Researcher: The target is large ribosomal subunit protein uL24 from Buchnera aphidicola subsp. Baizongia pistaciae. The site spans several strands and their adjoining loops, and the binder is an antibody Fv, numbered sequentially along each chain.

Target: MAAKIKKNDQVIVLIGKDKGKIGIVRKVIAKSKVIVEGVNIVKKHTKPSPSQNKKGGIVEQESSINISNIAILNPTTKKSDRIGFRVKNGKKVRFFKSNNTICN

Starting design: VH: QVQLVQSGAEVKKPGASVKVSCKGSGYTFAFVYIHWVRQAPGQRLEWIGEIAVHYGVTKYNQKFKGRVTLTVDISASTAYMELSSLRSEDTAVYYCARAWYKYLGLIPMDIWGQGTLVTVSS VL: DVVMTQSPLSLPVTPGEPASISCRSSQSLLDSDGYNYLNWYLQKPGQSPQLLIYGASNRYSGVPDRFSGSGSGTDFTLKISRVEAEDVGVYYCMQDLGDPYTFGQGTKVEIK

Structure prediction before any mutation:
């Protein structure tokens, strides 16, 4: 289940404070964590860096969430879906389970 | 301000093609669907198709499949509709409209372009 | 195609009085997710359509509360509790469940 989500997938958050938010996967972290644009925003204190012309301060950034807390959005059905795999032309491809369309 | 701005009116002869542009601003273009809808004089609205901007995935009204092509240029925040093999019956105002995911679900066609009159006459 | 049938097709009204528009679909618009895929649009003279109601009963942001939608399955109603001069135009119901998406014939609301 967890390894089916890729960078650039559009996903919906299923649980937690961000439930119902839609976003694009920006990064997949090996242990089934993801960074999703606009999801799990946290505040981070940044230090000044004169050599890099940075003033420091508090910034907001996405923190990782568990892949089990999201589902892929099927662009055709417009609903959350699950991903399966099959072999096409000797290569493993992802497909949307609800309507068997290719997912890339 | 959230808006869709379409290209200007066109006059075409039967058998020609037309390509209408729809430029979005004021929102994240990648996260929307762009629908195309037309209205012939005195007639009801007629759905042509849609494109999921992020994936480039299309869905067409079968009435137009084979004659219509929907595309997007994400970097230009612009959607396009090309209609080929034009007939006099294709004379209409053509609209683009967005649908988008709000926090609790999909909001259908909430922002519309101003419309593009396409006239097909010999 | 899902056929959308509106009645009446013409609705002359006196300002300040209520108005009601019926929309019927040839197939149920209530999906297994419990949502009715029925939307209402107003096209004012010389303008693009504007969204009033989505999901049968959800008022779109900025739409006055004199507009309300109701119904489920195949029968839907748009009500205007007190018609104002700015409410004139053609009202369309639209379904976005079936393929293709389809609109009703329109109901022209005008001041008599």

Modeller: All structures and binding outcomes here are computed predictions, not measurements.

Researcher: What does heavy-chain Tyr101→Trp do in CDR-H3?

Modeller: The tyrosine rests against target Ile22 and Leu73 and hydrogen-bonds to the Lys78 backbone. Predicted binding is essentially unchanged, so the start remains the running best. Tryptophan touches the same residues and bonds to target Gln10, suggesting that either ring suits this surface.

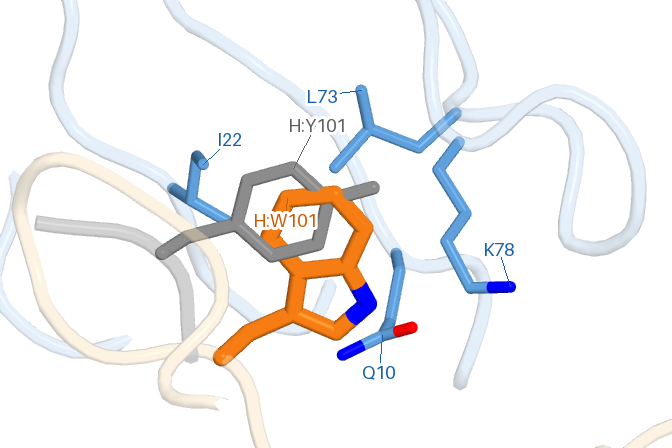
Heavy-chain Tyr101→Trp, with the old side chain gray, the new one orange, and target Gln10, Ile22, Leu73 and Lys78 blue. These views use one predicted model apiece and draw its polar contacts as dashes; the text follows the consensus of the predictions, so the two can differ.

Researcher: And heavy-chain Tyr103→Asp, in the same loop?

Modeller: This tyrosine lies against target Lys21. The mutant is superior by the score and becomes the running best. Aspartate only grazes target Gly20, but heavy-chain Leu104 gains contact with target Lys19. No salt bridge appears, so removing the bulky ring may simply help the loop settle.

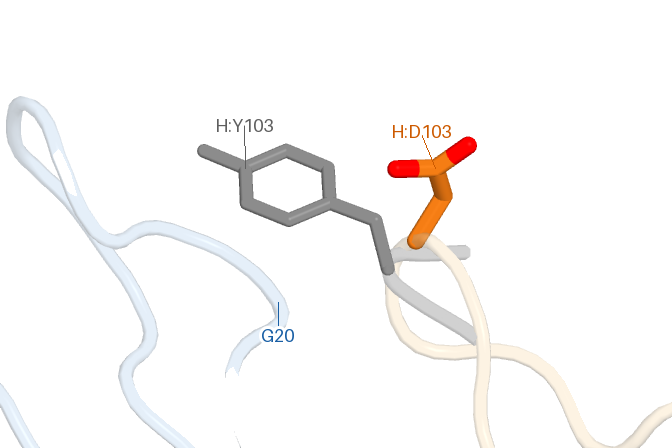
Heavy-chain Tyr103→Asp beside target Gly20, with the old binder overlaid on the new pose.

Researcher: What about heavy-chain Tyr33→Trp + His54→Thr?

Modeller: Tyr33, in CDR-H1, bonds to the target Pro75 backbone and contacts Pro75 and Lys78. His54, in CDR-H2, bonds to the target Asn8 backbone and touches Gln10 and Ile24. Predicted binding is weaker, and both mutations are dropped. Tryptophan preserves the tyrosine's contacts, while the shorter threonine keeps the packing but loses the hydrogen bond. That loss may matter, though neither mutation is isolated.

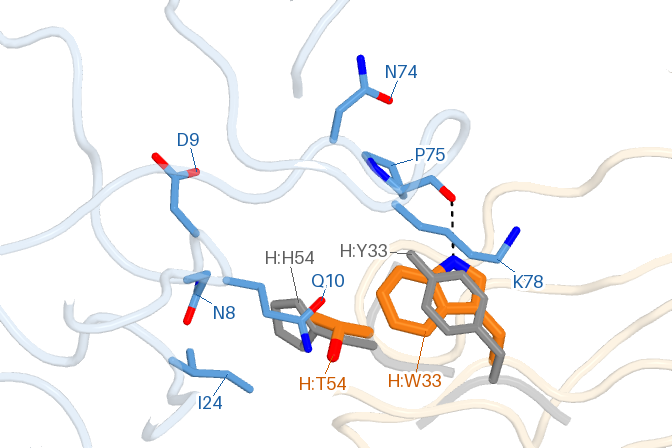
Heavy-chain Tyr33→Trp + His54→Thr with target Asn8, Gln10, Ile24, Pro75 and Lys78.

Researcher: How does heavy-chain Tyr101→Ile + Asp103→Leu fare?

Modeller: Tyr101 contacts target Ile22, Leu73 and Lys78, while Asp103 skims target Gly20. The mutant is comparable by the score and is not kept. Isoleucine loses target Leu73 and the Lys78 backbone bond. The new leucine takes over target Ile12, Lys19 and Gly20 from heavy-chain Leu104, so that packing seems merely redistributed.

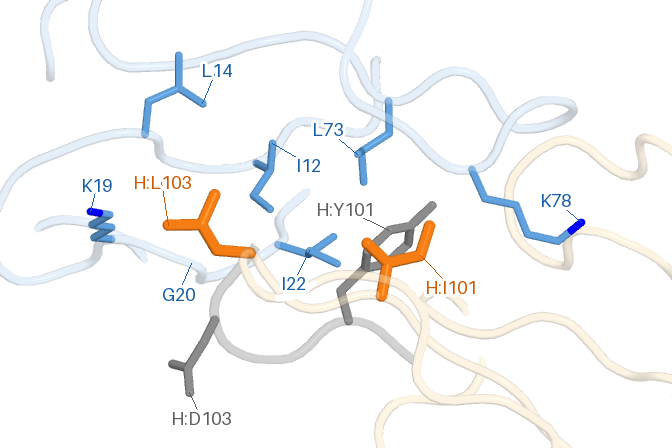
Heavy-chain Tyr101→Ile + Asp103→Leu with target Ile12, Lys19, Gly20, Ile22, Leu73 and Lys78.

Researcher: And heavy-chain Tyr55→Ile + Leu104→Tyr?

Modeller: Tyr55, in CDR-H2, touches target Gln10 and Pro75 and bonds to the Gln10 backbone. Leu104 covers target Ile12, Lys19 and Gly20. Predicted binding is about the same, so the running best stands. The pose shifts, with isoleucine meeting target Pro75, Cys103 and Asn104, and the new tyrosine meeting Gly20 and Lys21. Heavy-chain His54 loses its bond to target Asn8, perhaps offset by one from heavy-chain Tyr27 to target Glu37.

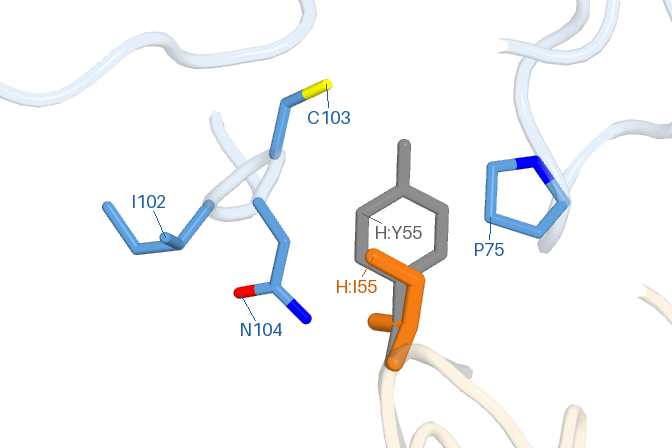
Heavy-chain Tyr55→Ile near target Pro75, Ile102, Cys103 and Asn104, with the old binder overlaid on the new pose.

Researcher: What happens with heavy-chain Tyr33→Asp + Tyr55→Met?

Modeller: Both tyrosines lean on target Pro75 and bond to the target backbone. The pair is predicted to destabilize the complex greatly and is discarded. No reliable pose emerges to explain why. Losing both rings around the proline is a plausible cause.

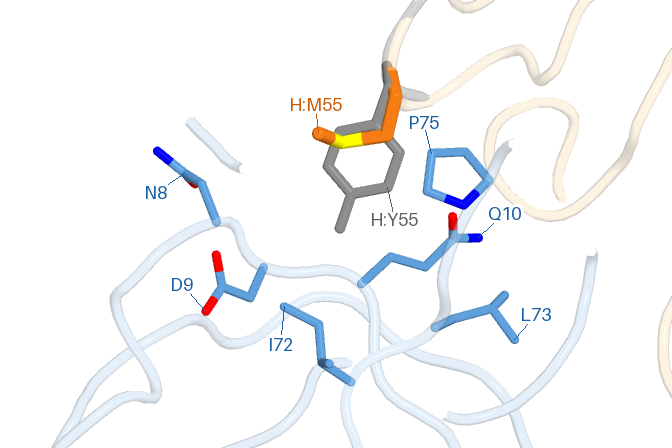
Heavy-chain Tyr55→Met with target Asn8, Asp9, Gln10, Ile72, Leu73 and Pro75.

Researcher: And heavy-chain Phe31→His, in CDR-H1?

Modeller: Phenylalanine sits against target Ile22 and Ile24. Predicted binding is effectively unchanged, and the running best stays. Histidine keeps target Ile22 and bonds to Glu37, apparently an even trade of hydrophobic packing for a polar contact.

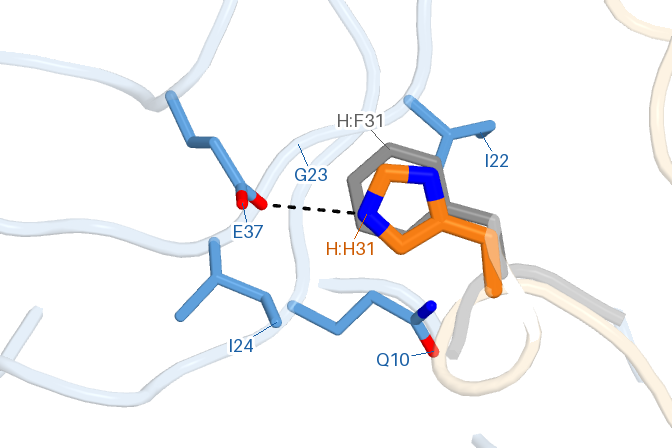
Heavy-chain Phe31→His with target Ile22, Ile24 and Glu37.

Researcher: What about heavy-chain Tyr101→Arg + Leu104→Ile?

Modeller: Tyr101 contacts target Ile22, Leu73 and Lys78, and Leu104 contacts target Ile12, Lys19 and Gly20. The mutant is inferior by the score and is set aside. Arginine touches target Ile12 and Ile22 and keeps the Lys78 backbone bond but loses Leu73, while isoleucine only brushes Gly20. Charge on a hydrophobic patch, thinner packing, or both could be responsible.

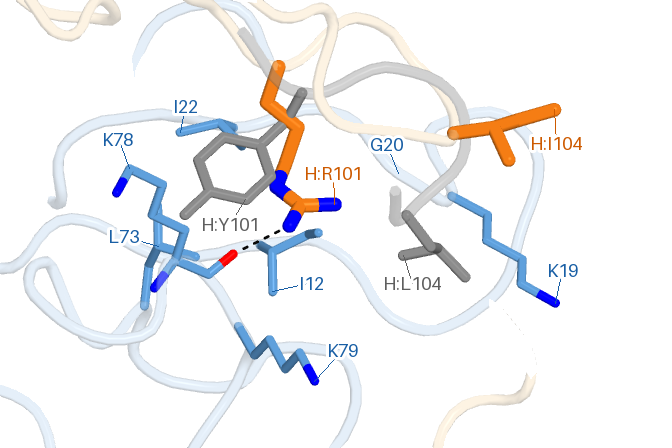
Heavy-chain Tyr101→Arg + Leu104→Ile with target Ile12, Gly20, Ile22, Leu73 and Lys78.

Researcher: How does heavy-chain Glu50→Gln + Leu104→Met compare?

Modeller: Glu50, in CDR-H2, forms a salt bridge with target Lys78, and Leu104 again covers target Ile12, Lys19 and Gly20. Predicted binding is reduced, so neither is kept. Glutamine hydrogen-bonds to target Lys78 and the Pro75 backbone, and methionine meets Gly20 and Lys21. Heavy-chain Tyr33 and His54 lose their bonds to the target backbone. A neutral amide may replace the charge pair poorly, though methionine could contribute.

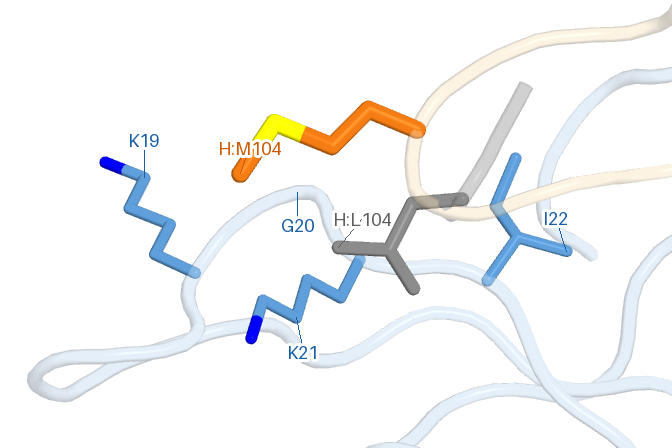
Heavy-chain Leu104→Met near target Lys19 through Ile22, with the old binder overlaid on the new pose.

Researcher: And heavy-chain Asp103→Gly + Leu104→Phe?

Modeller: Asp103 hardly reaches target Gly20, while Leu104 lies on target Ile12, Lys19 and Gly20. Predicted binding is much stronger, making this the running best. Glycine forms a backbone-to-backbone hydrogen bond with target Ile22, and phenylalanine rests on Gly20 and Lys21. Heavy-chain Tyr55 also gains target Phe96. Lacking a side chain, glycine may let the loop approach the strand, but the credit belongs to the pair.

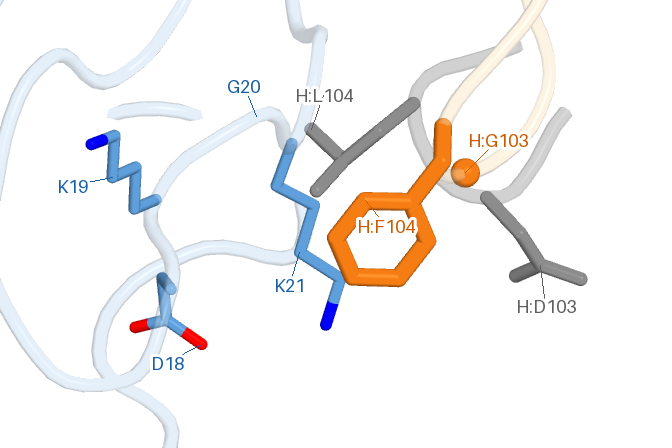
Heavy-chain Asp103→Gly + Leu104→Phe near target Asp18 through Lys21, with the old binder overlaid on the new pose.

Researcher: What does heavy-chain Phe104→Lys do?

Modeller: The ring covers target Gly20 and Lys21. The mutant is level by the score, so phenylalanine stays. Lysine keeps both contacts and bonds to the target Lys19 backbone, suggesting that a long side chain can stand in for the ring.

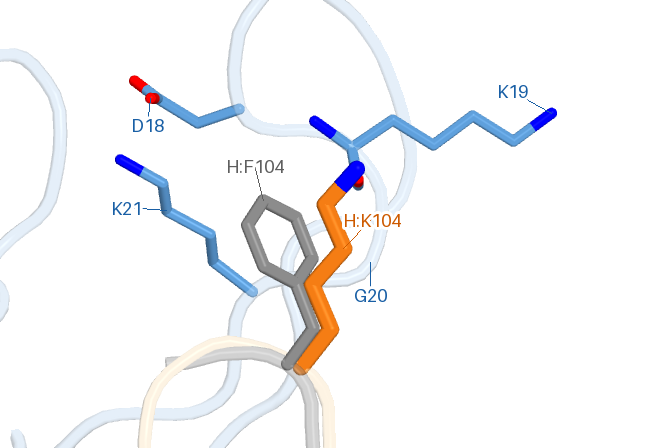
Heavy-chain Phe104→Lys with target Asp18, Lys19, Gly20 and Lys21.

Researcher: And light-chain Asp33→Gln, in CDR-L1?

Modeller: The aspartate forms a salt bridge with target Lys79. Predicted binding is about unchanged, and the mutation is not kept. Glutamine finds no lasting contact, and light-chain Asp31 also loses its bridge to that lysine. These charge pairs seem to contribute little.

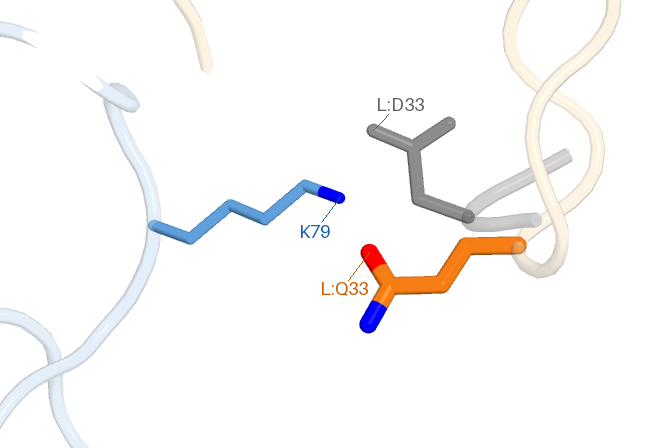
Light-chain Asp33→Gln with target Lys79.

Researcher: What about heavy-chain Tyr101→Glu + Gly105→Met?

Modeller: Tyr101 now rests on target Gln10, Ile22 and Leu73, and Gly105 grazes target Ile22. The pair is predicted to diminish binding sharply and is dropped. There is no dependable pose to inspect. Glutamate may suit the hydrophobic patch badly, or methionine may crowd the loop.

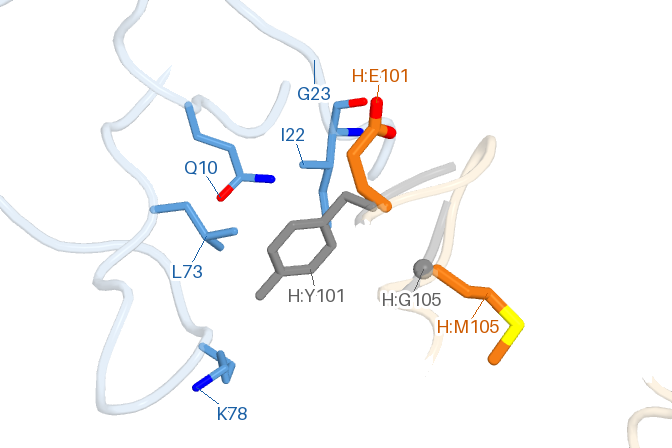
Heavy-chain Tyr101→Glu + Gly105→Met with target Gln10, Ile22, Gly23, Leu73 and Lys78.

Researcher: How does heavy-chain Phe31→His + light-chain Gly98→Gln fare?

Modeller: Phe31 now touches target Asn8 and Ile24, while Gly98, in CDR-L3, has no persistent contact. Predicted binding is similar, so the running best holds. Histidine bonds to target Asn8 and keeps Ile24, and glutamine finds no partner. Heavy-chain His54 gains a bond to target Asp9, but heavy-chain Leu106 and light-chain Tyr101 release target Lys78, perhaps cancelling the gains.

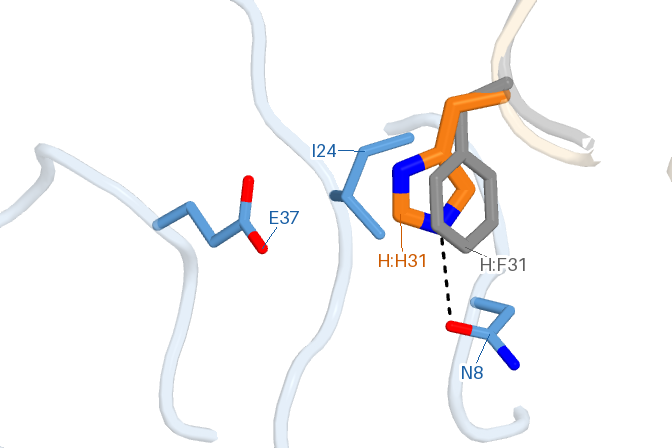
Heavy-chain Phe31→His with target Asn8, Ile24 and Glu37.

Researcher: And heavy-chain Phe31→His + light-chain Tyr35→Lys?

Modeller: Phe31 touches target Asn8 and Ile24, and Tyr35, in CDR-L1, makes no consistent contact. The pair is predicted to boost binding and becomes the running best. Histidine again bonds to target Asn8 and keeps Ile24, heavy-chain His54 bonds to target Asp9, and lysine has no stable partner. Light-chain Tyr101 retains its bond to target Lys78 this time. The contacts do not clearly explain the gain, since the other mutants carrying this histidine are neutral.

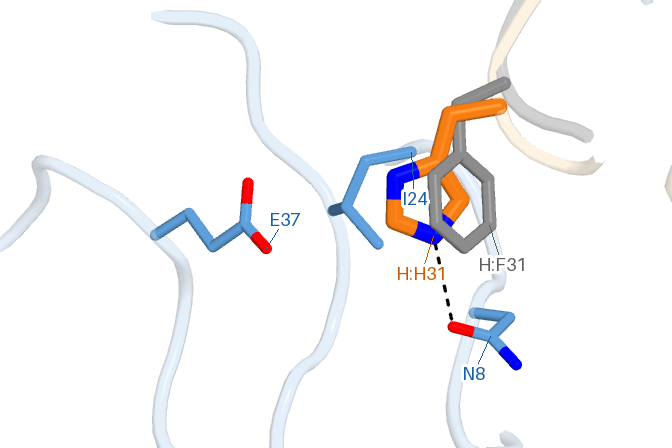
Heavy-chain Phe31→His beside target Asn8, Ile24 and Glu37.

Researcher: Which design is best overall?

Modeller: The one carrying heavy-chain Phe31→His + Tyr103→Gly + Leu104→Phe and light-chain Tyr35→Lys. Its predicted binding is much stronger than the start's, and its interface is modelled with confidence.

Final design: VH: QVQLVQSGAEVKKPGASVKVSCKGSGYTFAHVYIHWVRQAPGQRLEWIGEIAVHYGVTKYNQKFKGRVTLTVDISASTAYMELSSLRSEDTAVYYCARAWYKGFGLIPMDIWGQGTLVTVSS VL: DVVMTQSPLSLPVTPGEPASISCRSSQSLLDSDGKNYLNWYLQKPGQSPQLLIYGASNRYSGVPDRFSGSGSGTDFTLKISRVEAEDVGVYYCMQDLGDPYTFGQGTKVEIK

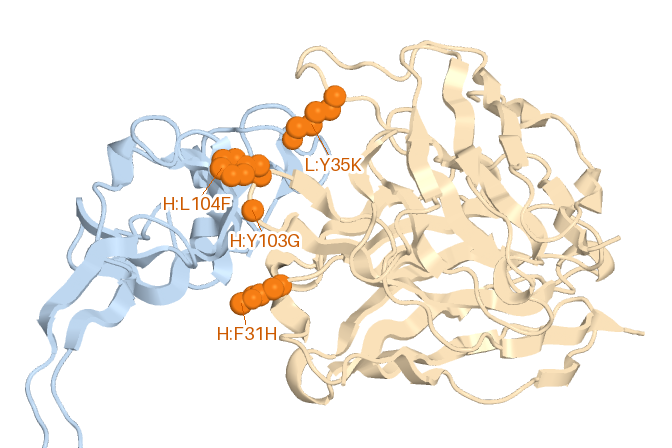
The final complex, with the target pale blue, the binder pale orange, and side chains that differ from the start as orange spheres.

Researcher: What does this target want from a binder?

Modeller: The predictions favor an interface carried mainly by the heavy chain. Aromatic residues at heavy-chain 33 and 55 surround target Pro75, heavy-chain Glu50 pairs with target Lys78, and heavy-chain His31 and His54 offer hydrogen bonds around target Asn8 and Asp9.

In CDR-H3, they favor a sizeable uncharged side chain at 101 against target Ile22 and Leu73, and glycine at 103 together with phenylalanine or lysine at 104, lying along target Gly20 and Lys21. The light-chain salt bridges to target Lys79 appear dispensable.

On the heavy chain, they argue against removing both rings at 33 and 55, charging 101, neutralizing 50, shortening 54 or enlarging 105, although each of those warnings rests on paired mutations.